# Design review: a nanobody against CheA

The target is chemotaxis protein CheA from Desulfovibrionaceae, the histidine kinase of bacterial chemotaxis signalling. The sequence used here may be a single domain of it.

Target sequence: MIPRDHVLEVFIEETMERLDSIEAGLLALEGNNTCDPKLVNSIFRDAHSVKAGANLLKLVNIEMLAHKLENVLEKIRQCELKTSEIVVTASLESVDKLREMIENVEKSEQISIRLHTAMLEMAVKRTLEEQGS

Starting nanobody (VHH): QLQLQESGPGLVKPSETLSLTCTVSGGSISSSGGRWSWIRQPPGKGLEWIGHISKRGRTYYNPSLKNRVTISVDTSKNQFSLKLSSVTAADTAVYYCARFELLLLGFDSRGQGTLVTVSS

Structure prediction before any mutation:
């Protein structure tokens, strides 16, 4: 069995790569009102994997923020939510926060995610209100 | 489906370097997830993890072996390799290459294994 320290190192390295892919994917979707199924599915799978790995390793704050991001991406994947500028911005801020937490994984449980959770919720609310008008 | 196959000499003299290659088919090392790993099983004993390499070339080795282990990847041949220096009879084992998958906390692809005997 691979020791936990090695499993944590695998998680850190894979998550940094997935966060880079998520960021690139979000920038490609920016301002695009079309649901590119392949691109959106790829971004969603990356966010899901970050969440699942964090869960395995009991990294609660990382898991929670990744989960909130995953929920936003799911709404985009189901074509319920457009990739508005505010949604992309909030999502990119969340990616940056996740990157900070991964770079400081030993202290990640002491890093607040409240601002980023609120930013994602606000972005979704504002975008849905705009779509309904 | 990924398929992994070990190759290399089955007999190595003490104090020399054990060298094995894993050939990957059914997928590309650089585009596949997971960690490209070497494990071994000495006769009558359990599996021992030797180390792994990431798709970007980052290695991580079992601390009990780390001063003797080198794992490398050759993406042009879709292969990764193990070198274990200064071998003794204690290094006699069946050696497997495998892919470690984080979300399984285990190996989702493994070769058939190759017996390497350290003997004069």
């Amino acid at each position: 069995m691979i020791p936990r320290d090695h499993v944590l190192e695998v998680f850190i390295e894979e998550t940094m790569e997935r966060l880079d892919s998520i960021e690139a994917g979000l920038l490609a979707l920016e301002g695009n009102n079309t649901c590119d199924p392949k691109l959106v599915n790829s971004i969603f799978r990356d966010a899901h994997s970050v969440k699942a790995g964090a869960n395995l390793l009991k990294l609660v704050n990382i898991e929670m923020l990744a989960h909130k991001l995953e929920n936003v991406l799911e709404k985009i994947r189901q074509c319920e939510l457009k990739t508005s500028e505010i949604v992309v911005t909030a999502s990119l801020e969340s990616v940056d926060k996740l990157r900070e937490m991964i770079e400081n994984v030993e202290k990640s449980e002491q890093i607040s995610i409240r601002l980023h959770t609120a930013m994602l919720e606000m972005a979704v609310k504002r975008t849905l209100e705009e779509q309904g008008s | 489906q990924l398929q992994l196959q070990e190759s290399g000499p089955g007999l190595v003299k003490p104090s020399e370097t054990l060298s094995l290659t894993c050939t990957v088919s059914g997928g590309s090392i650089s585009s596949s997830g997971g960690r490209w790993s070497w494990i071994r099983q000495p006769p009558g004993k359990g599996l021992e993890w030797i180390g792994h390499i990431s798709k970007r070339g980052r290695t991580y080795y079992n601390p009990s072996l780390k001063n003797r282990v080198t794992i490398s990847v050759d993406t042009s041949k879709n292969q990764f390799s193990l070198k274990l220096s200064s071998v003794t009879a204690a290094d006699t084992a069946v050696y497997y290459c495998a892919r470690f998958e984080l979300l399984l906390l285990g190996f989702d692809s493994r070769g058939q294994g190759t017996l390497v005997t350290v003997s004069s």

The modelled site comprises the target's N-terminal loop, M1 to P3, and helical residues from H6 to R18 and from D46 to L56. All structures here are computed models, and all binding outcomes are predictions drawn from them, not measurements.

Each candidate is made from the best design so far, called the reference. Mutations are always in the binder, whose numbering is sequential and follows no antibody scheme.

1. K55→N and Y60→T remove a positive charge and an aromatic ring from CDR2. The starting design has no reliable placement on the target, so the old residues' contacts are unknown. Benchmarked against the reference, this candidate ranks about equally for predicted binding, and neither mutation is kept. Its placement is also uncertain, leaving no structural explanation.

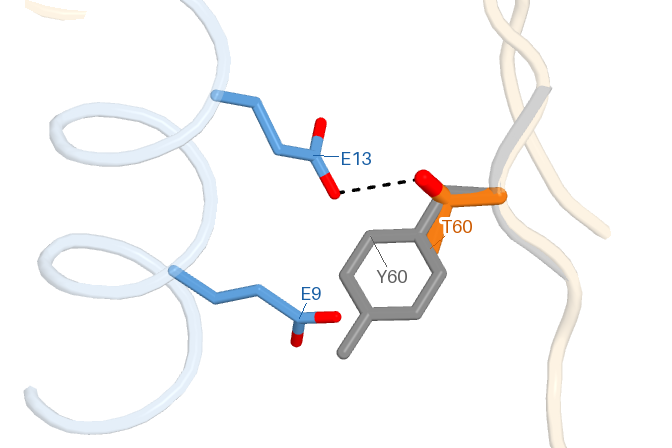
Y60→T near target E9 and E13, with the old binder laid onto the new pose; close-ups show old side chains in gray, new ones in orange and target residues in blue. In every panel, a dashed line is a polar contact in that particular model; the text goes by what most predictions agree on, which may be fewer bonds.

2. R35→L makes a charged CDR1 position hydrophobic, while K55→R keeps the charge in CDR2. Neither old residue has known contacts. In this candidate, predicted recognition of the target is poorer, and the reference stands. The complex remains unresolved. Losing the charge of R35 may matter against an acidic surface, but the two mutations cannot be separated.

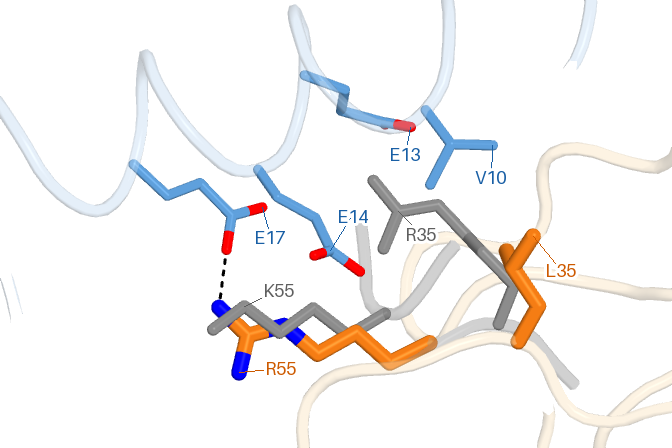
R35→L and K55→R with target V10, E13, E14 and E17.

3. Y60→H puts a smaller, more polar ring in place of the CDR2 tyrosine, whose partners are still unknown. Put simply, the binder is expected to stick just as before, so Y60 stays. The model again offers no dependable contacts.

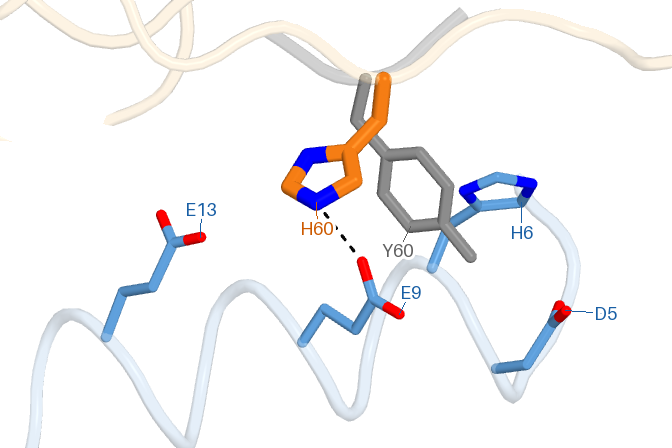
Y60→H with target D5, H6, E9 and E13.

4. R35→I puts a branched hydrophobic residue in CDR1, and S54→G removes a small polar side chain from CDR2. Neither old residue can be placed against the target. This candidate ranks below the reference for predicted binding and is dropped. Its own pose is uncertain too. Both candidates lacking R35 fare worse, which suggests that the arginine is useful, although each carries a second mutation.

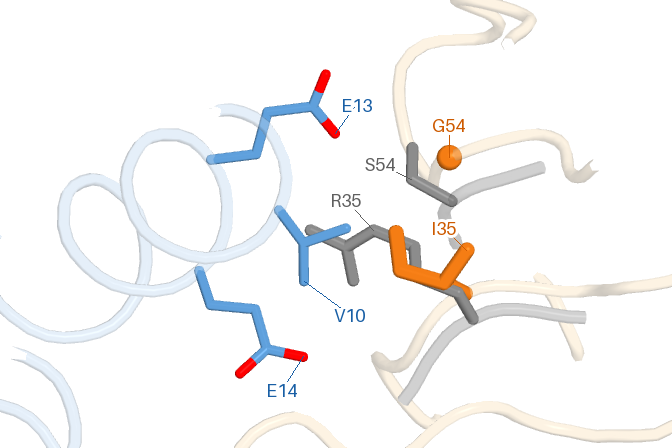
R35→I and S54→G with target V10, E13 and E14.

5. G33→W adds a large aromatic side chain to CDR1, where the glycine has no established contacts. Predicted recognition of the target is better, and this candidate becomes the reference. The binder now adopts a well-defined pose, with W33 lying against target E14, E17 and R18. These charged residues have nonpolar stems, and a broad indole ring covering them probably helps anchor the loop.

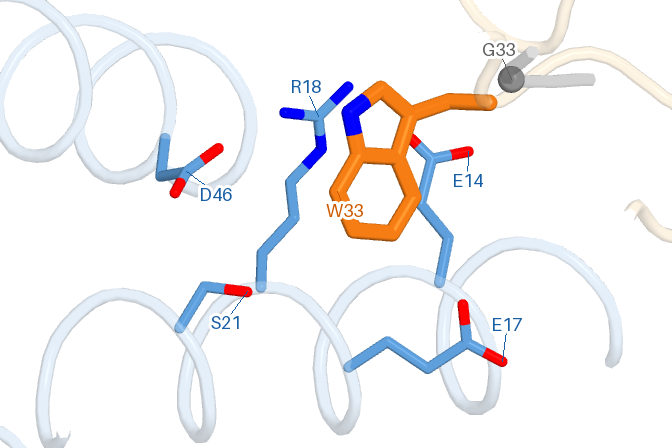
G33→W with target E14, E17, R18, S21 and D46.

6. R58→F replaces a CDR2 arginine that rests against target E13 and forms a salt bridge with it. The binder is predicted to hold on about as tightly as before, and the reference is unchanged. F58 still touches E13 without the charge pairing, while binder K55 gains a salt bridge to target E17. The new bridge may offset the loss, or the old one may contribute little.

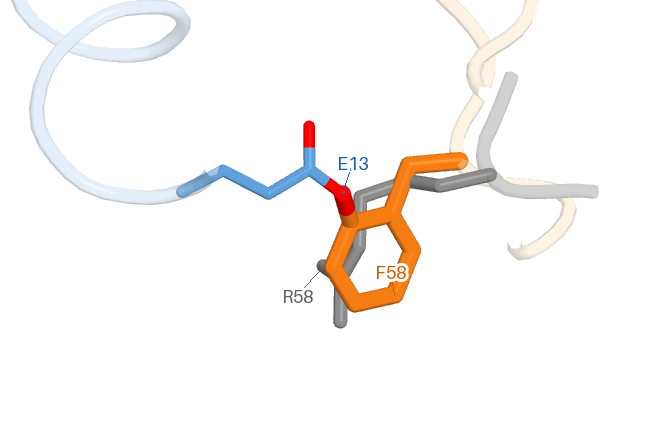
R58→F beside target E13.

7. R58→T swaps the same arginine, with its salt bridge to target E13, for a short polar residue. Compared with the reference, the candidate ranks about equally for predicted binding and is not kept. T58 lies against E13 and hydrogen-bonds to it, so a positive charge seems unnecessary here.

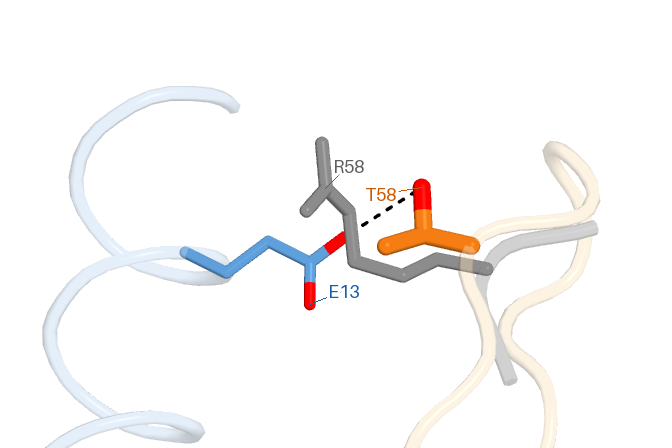
R58→T beside target E13.

8. L105→Q puts a polar amide in CDR3, where leucine contacts target V7 and L56. Modelled recognition of the target is intact, and L105 stays. Q105 retains the contact with L56 but loses V7, suggesting that this position's contact with V7 is dispensable.

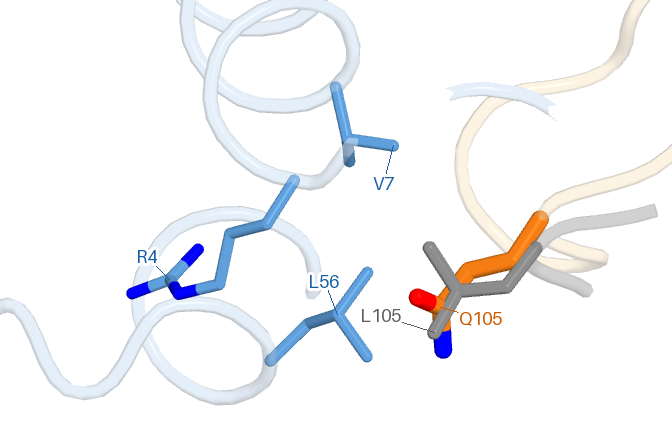
L105→Q with target R4, V7 and L56.

9. L102→G removes a CDR3 side chain that sits against target V10 and F11. The binder is predicted to stick far less tightly, and the mutation is rejected. The model can no longer place the nanobody reliably. Leucine probably provides a central hydrophobic anchor, and glycine may both uncover that patch and loosen the loop.

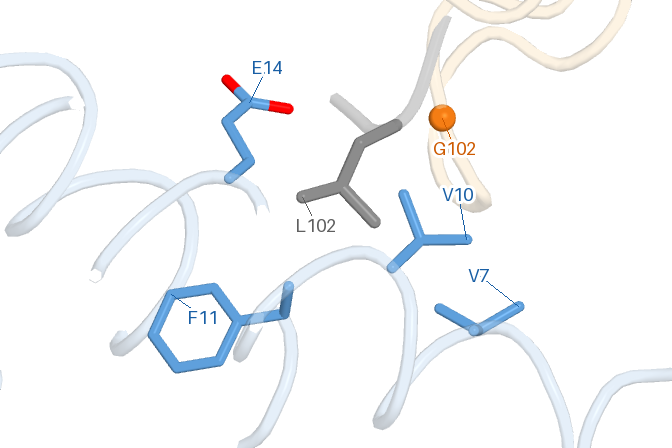
L102→G, laid onto the earlier design's pose, with target V7, V10, F11 and E14.

10. R58→N substitutes a short, neutral amide for the arginine paired with target E13. Against the reference, this candidate ranks higher for predicted binding, and N58 is carried forward with W33. The asparagine only grazes E13, so the contacts do not explain the gain. Removing arginine is not enough, since phenylalanine and threonine bring no benefit. Asparagine may suit the local backbone shape.

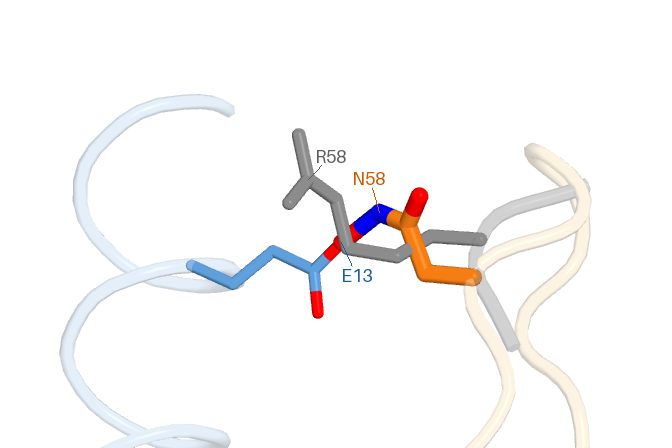
R58→N beside target E13.

11. Y60→F removes the hydroxyl from a CDR2 ring that now rests on target H6. Predicted recognition is essentially unchanged, and the reference keeps Y60. F60 makes the same contact, which suggests that the hydroxyl adds little.

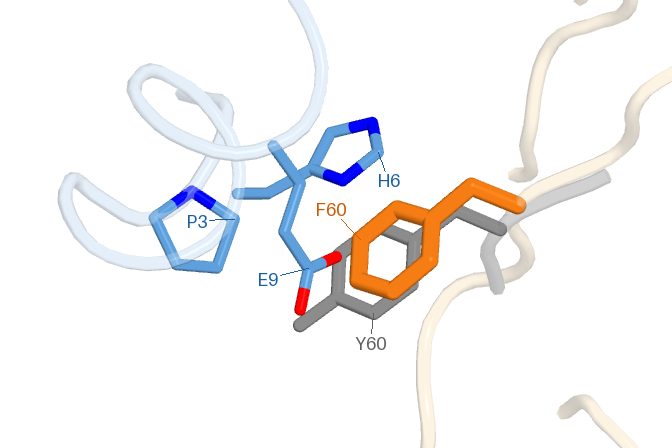
Y60→F with target P3, H6 and E9.

12. H52→I replaces a CDR2 histidine that both touches and hydrogen-bonds to target H6. In short, the binder is expected to hold less tightly, so H52 stays. I52 contacts target V10 instead, while binder L102 loses its own contact with V10. The likely costs are the missing hydrogen bond and disturbance of the leucine anchor.

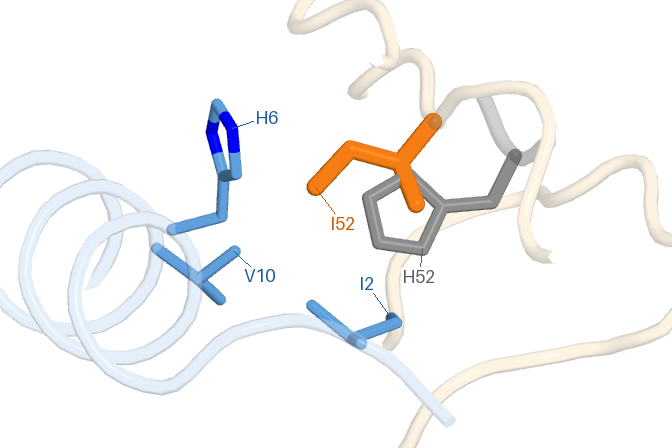
H52→I with target I2, H6 and V10.

13. L105→I changes the branching of the CDR3 residue that meets target V7 and L56. The candidate ranks about level with the reference for predicted binding and is not adopted. Like glutamine, isoleucine keeps only the L56 contact, so this position appears tolerant of changes in both shape and polarity.

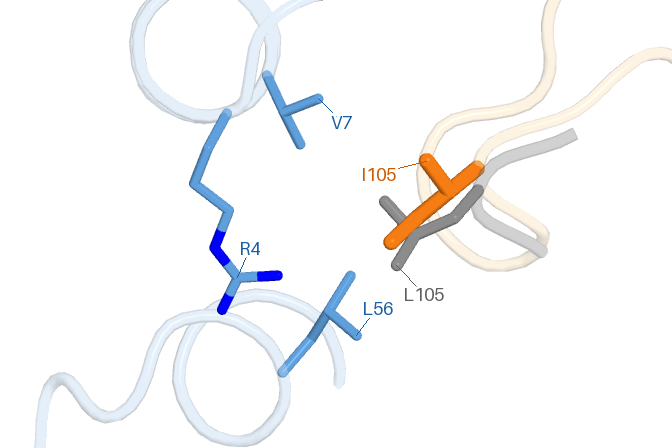
L105→I with target R4, V7 and L56.

14. F100→W enlarges a CDR3 aromatic residue that contacts target I2. In this candidate, computed recognition of the target is better, and it becomes the reference. W100 retains I2 and also reaches target V7. The larger ring probably covers more of the hydrophobic surface where the N-terminal loop meets the helix.

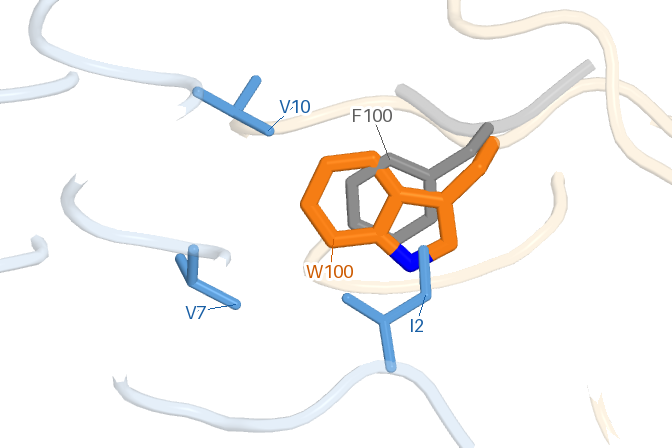
F100→W with target I2, V7 and V10.

15. Y60→F in CDR2 is combined with E101→D, which shortens an acidic side chain in CDR3. Y60 rests on target H6, while E101 has no consistent target contact. Together, the mutations are predicted to make the binder stick more tightly, and both are kept. F60 now touches target P3 as well as H6, and D101 still has no steady partner on the target. The wider ring contact may help, or aspartate may influence the shape of CDR3. Neither mutation can take sole credit: Y60→F alone is neutral in candidate 11, which lacks W100, and E101→D is untested alone.

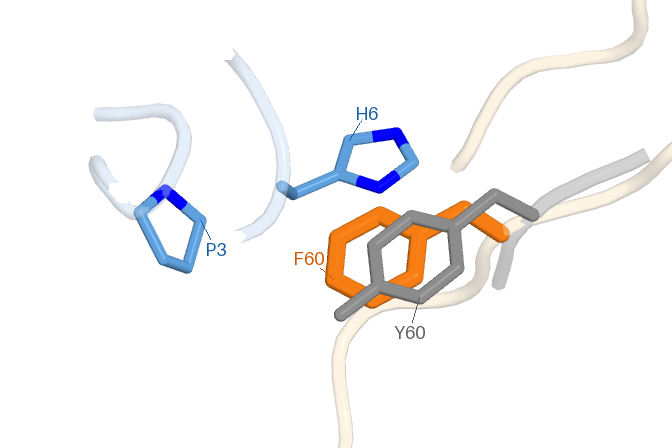
Y60→F with target P3 and H6.

The best design overall is candidate 15, carrying G33→W, R58→N, Y60→F, F100→W and E101→D. It ranks far above the starting design for predicted binding, and its interface is modelled with confidence.

Final sequence: QLQLQESGPGLVKPSETLSLTCTVSGGSISSSWGRWSWIRQPPGKGLEWIGHISKRGNTFYNPSLKNRVTISVDTSKNQFSLKLSSVTAADTAVYYCARWDLLLLGFDSRGQGTLVTVSS

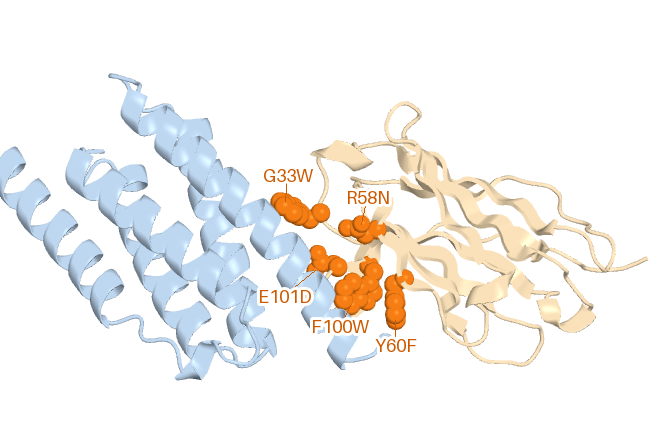
The whole final complex, with the target in pale blue, the binder in pale orange and side chains that differ from the start as orange spheres.

The predictions favor a binder that covers the target's hydrophobic surface with substantial nonpolar side chains. The clearest case is binder L102, on target V10, F11 and E14. Tryptophan is preferred to phenylalanine at binder position 100, spanning target I2 and V7, and to glycine at position 33, against target E14, E17 and R18. Binder F60 meets target P3 and H6, although its benefit appears only alongside D101 and W100. Binder framework W49, on target M1 and I2, and binder L103, on target A52, extend this surface but are untested.

The modelled polar contacts favor histidine at binder position 52, hydrogen-bonded to target H6, and positive charge facing the helix's glutamates. Binder R35 pairs with target E13, and binder K55 and R56 with target E17, though no candidate isolates their contributions. Charge is not needed everywhere: binder position 58 does best with asparagine among the residues tried. Position 105 accepts leucine, isoleucine or glutamine. The predictions argue against stripping the side chain from L102, trading H52 for an aliphatic residue such as isoleucine and, less certainly, making R35 hydrophobic.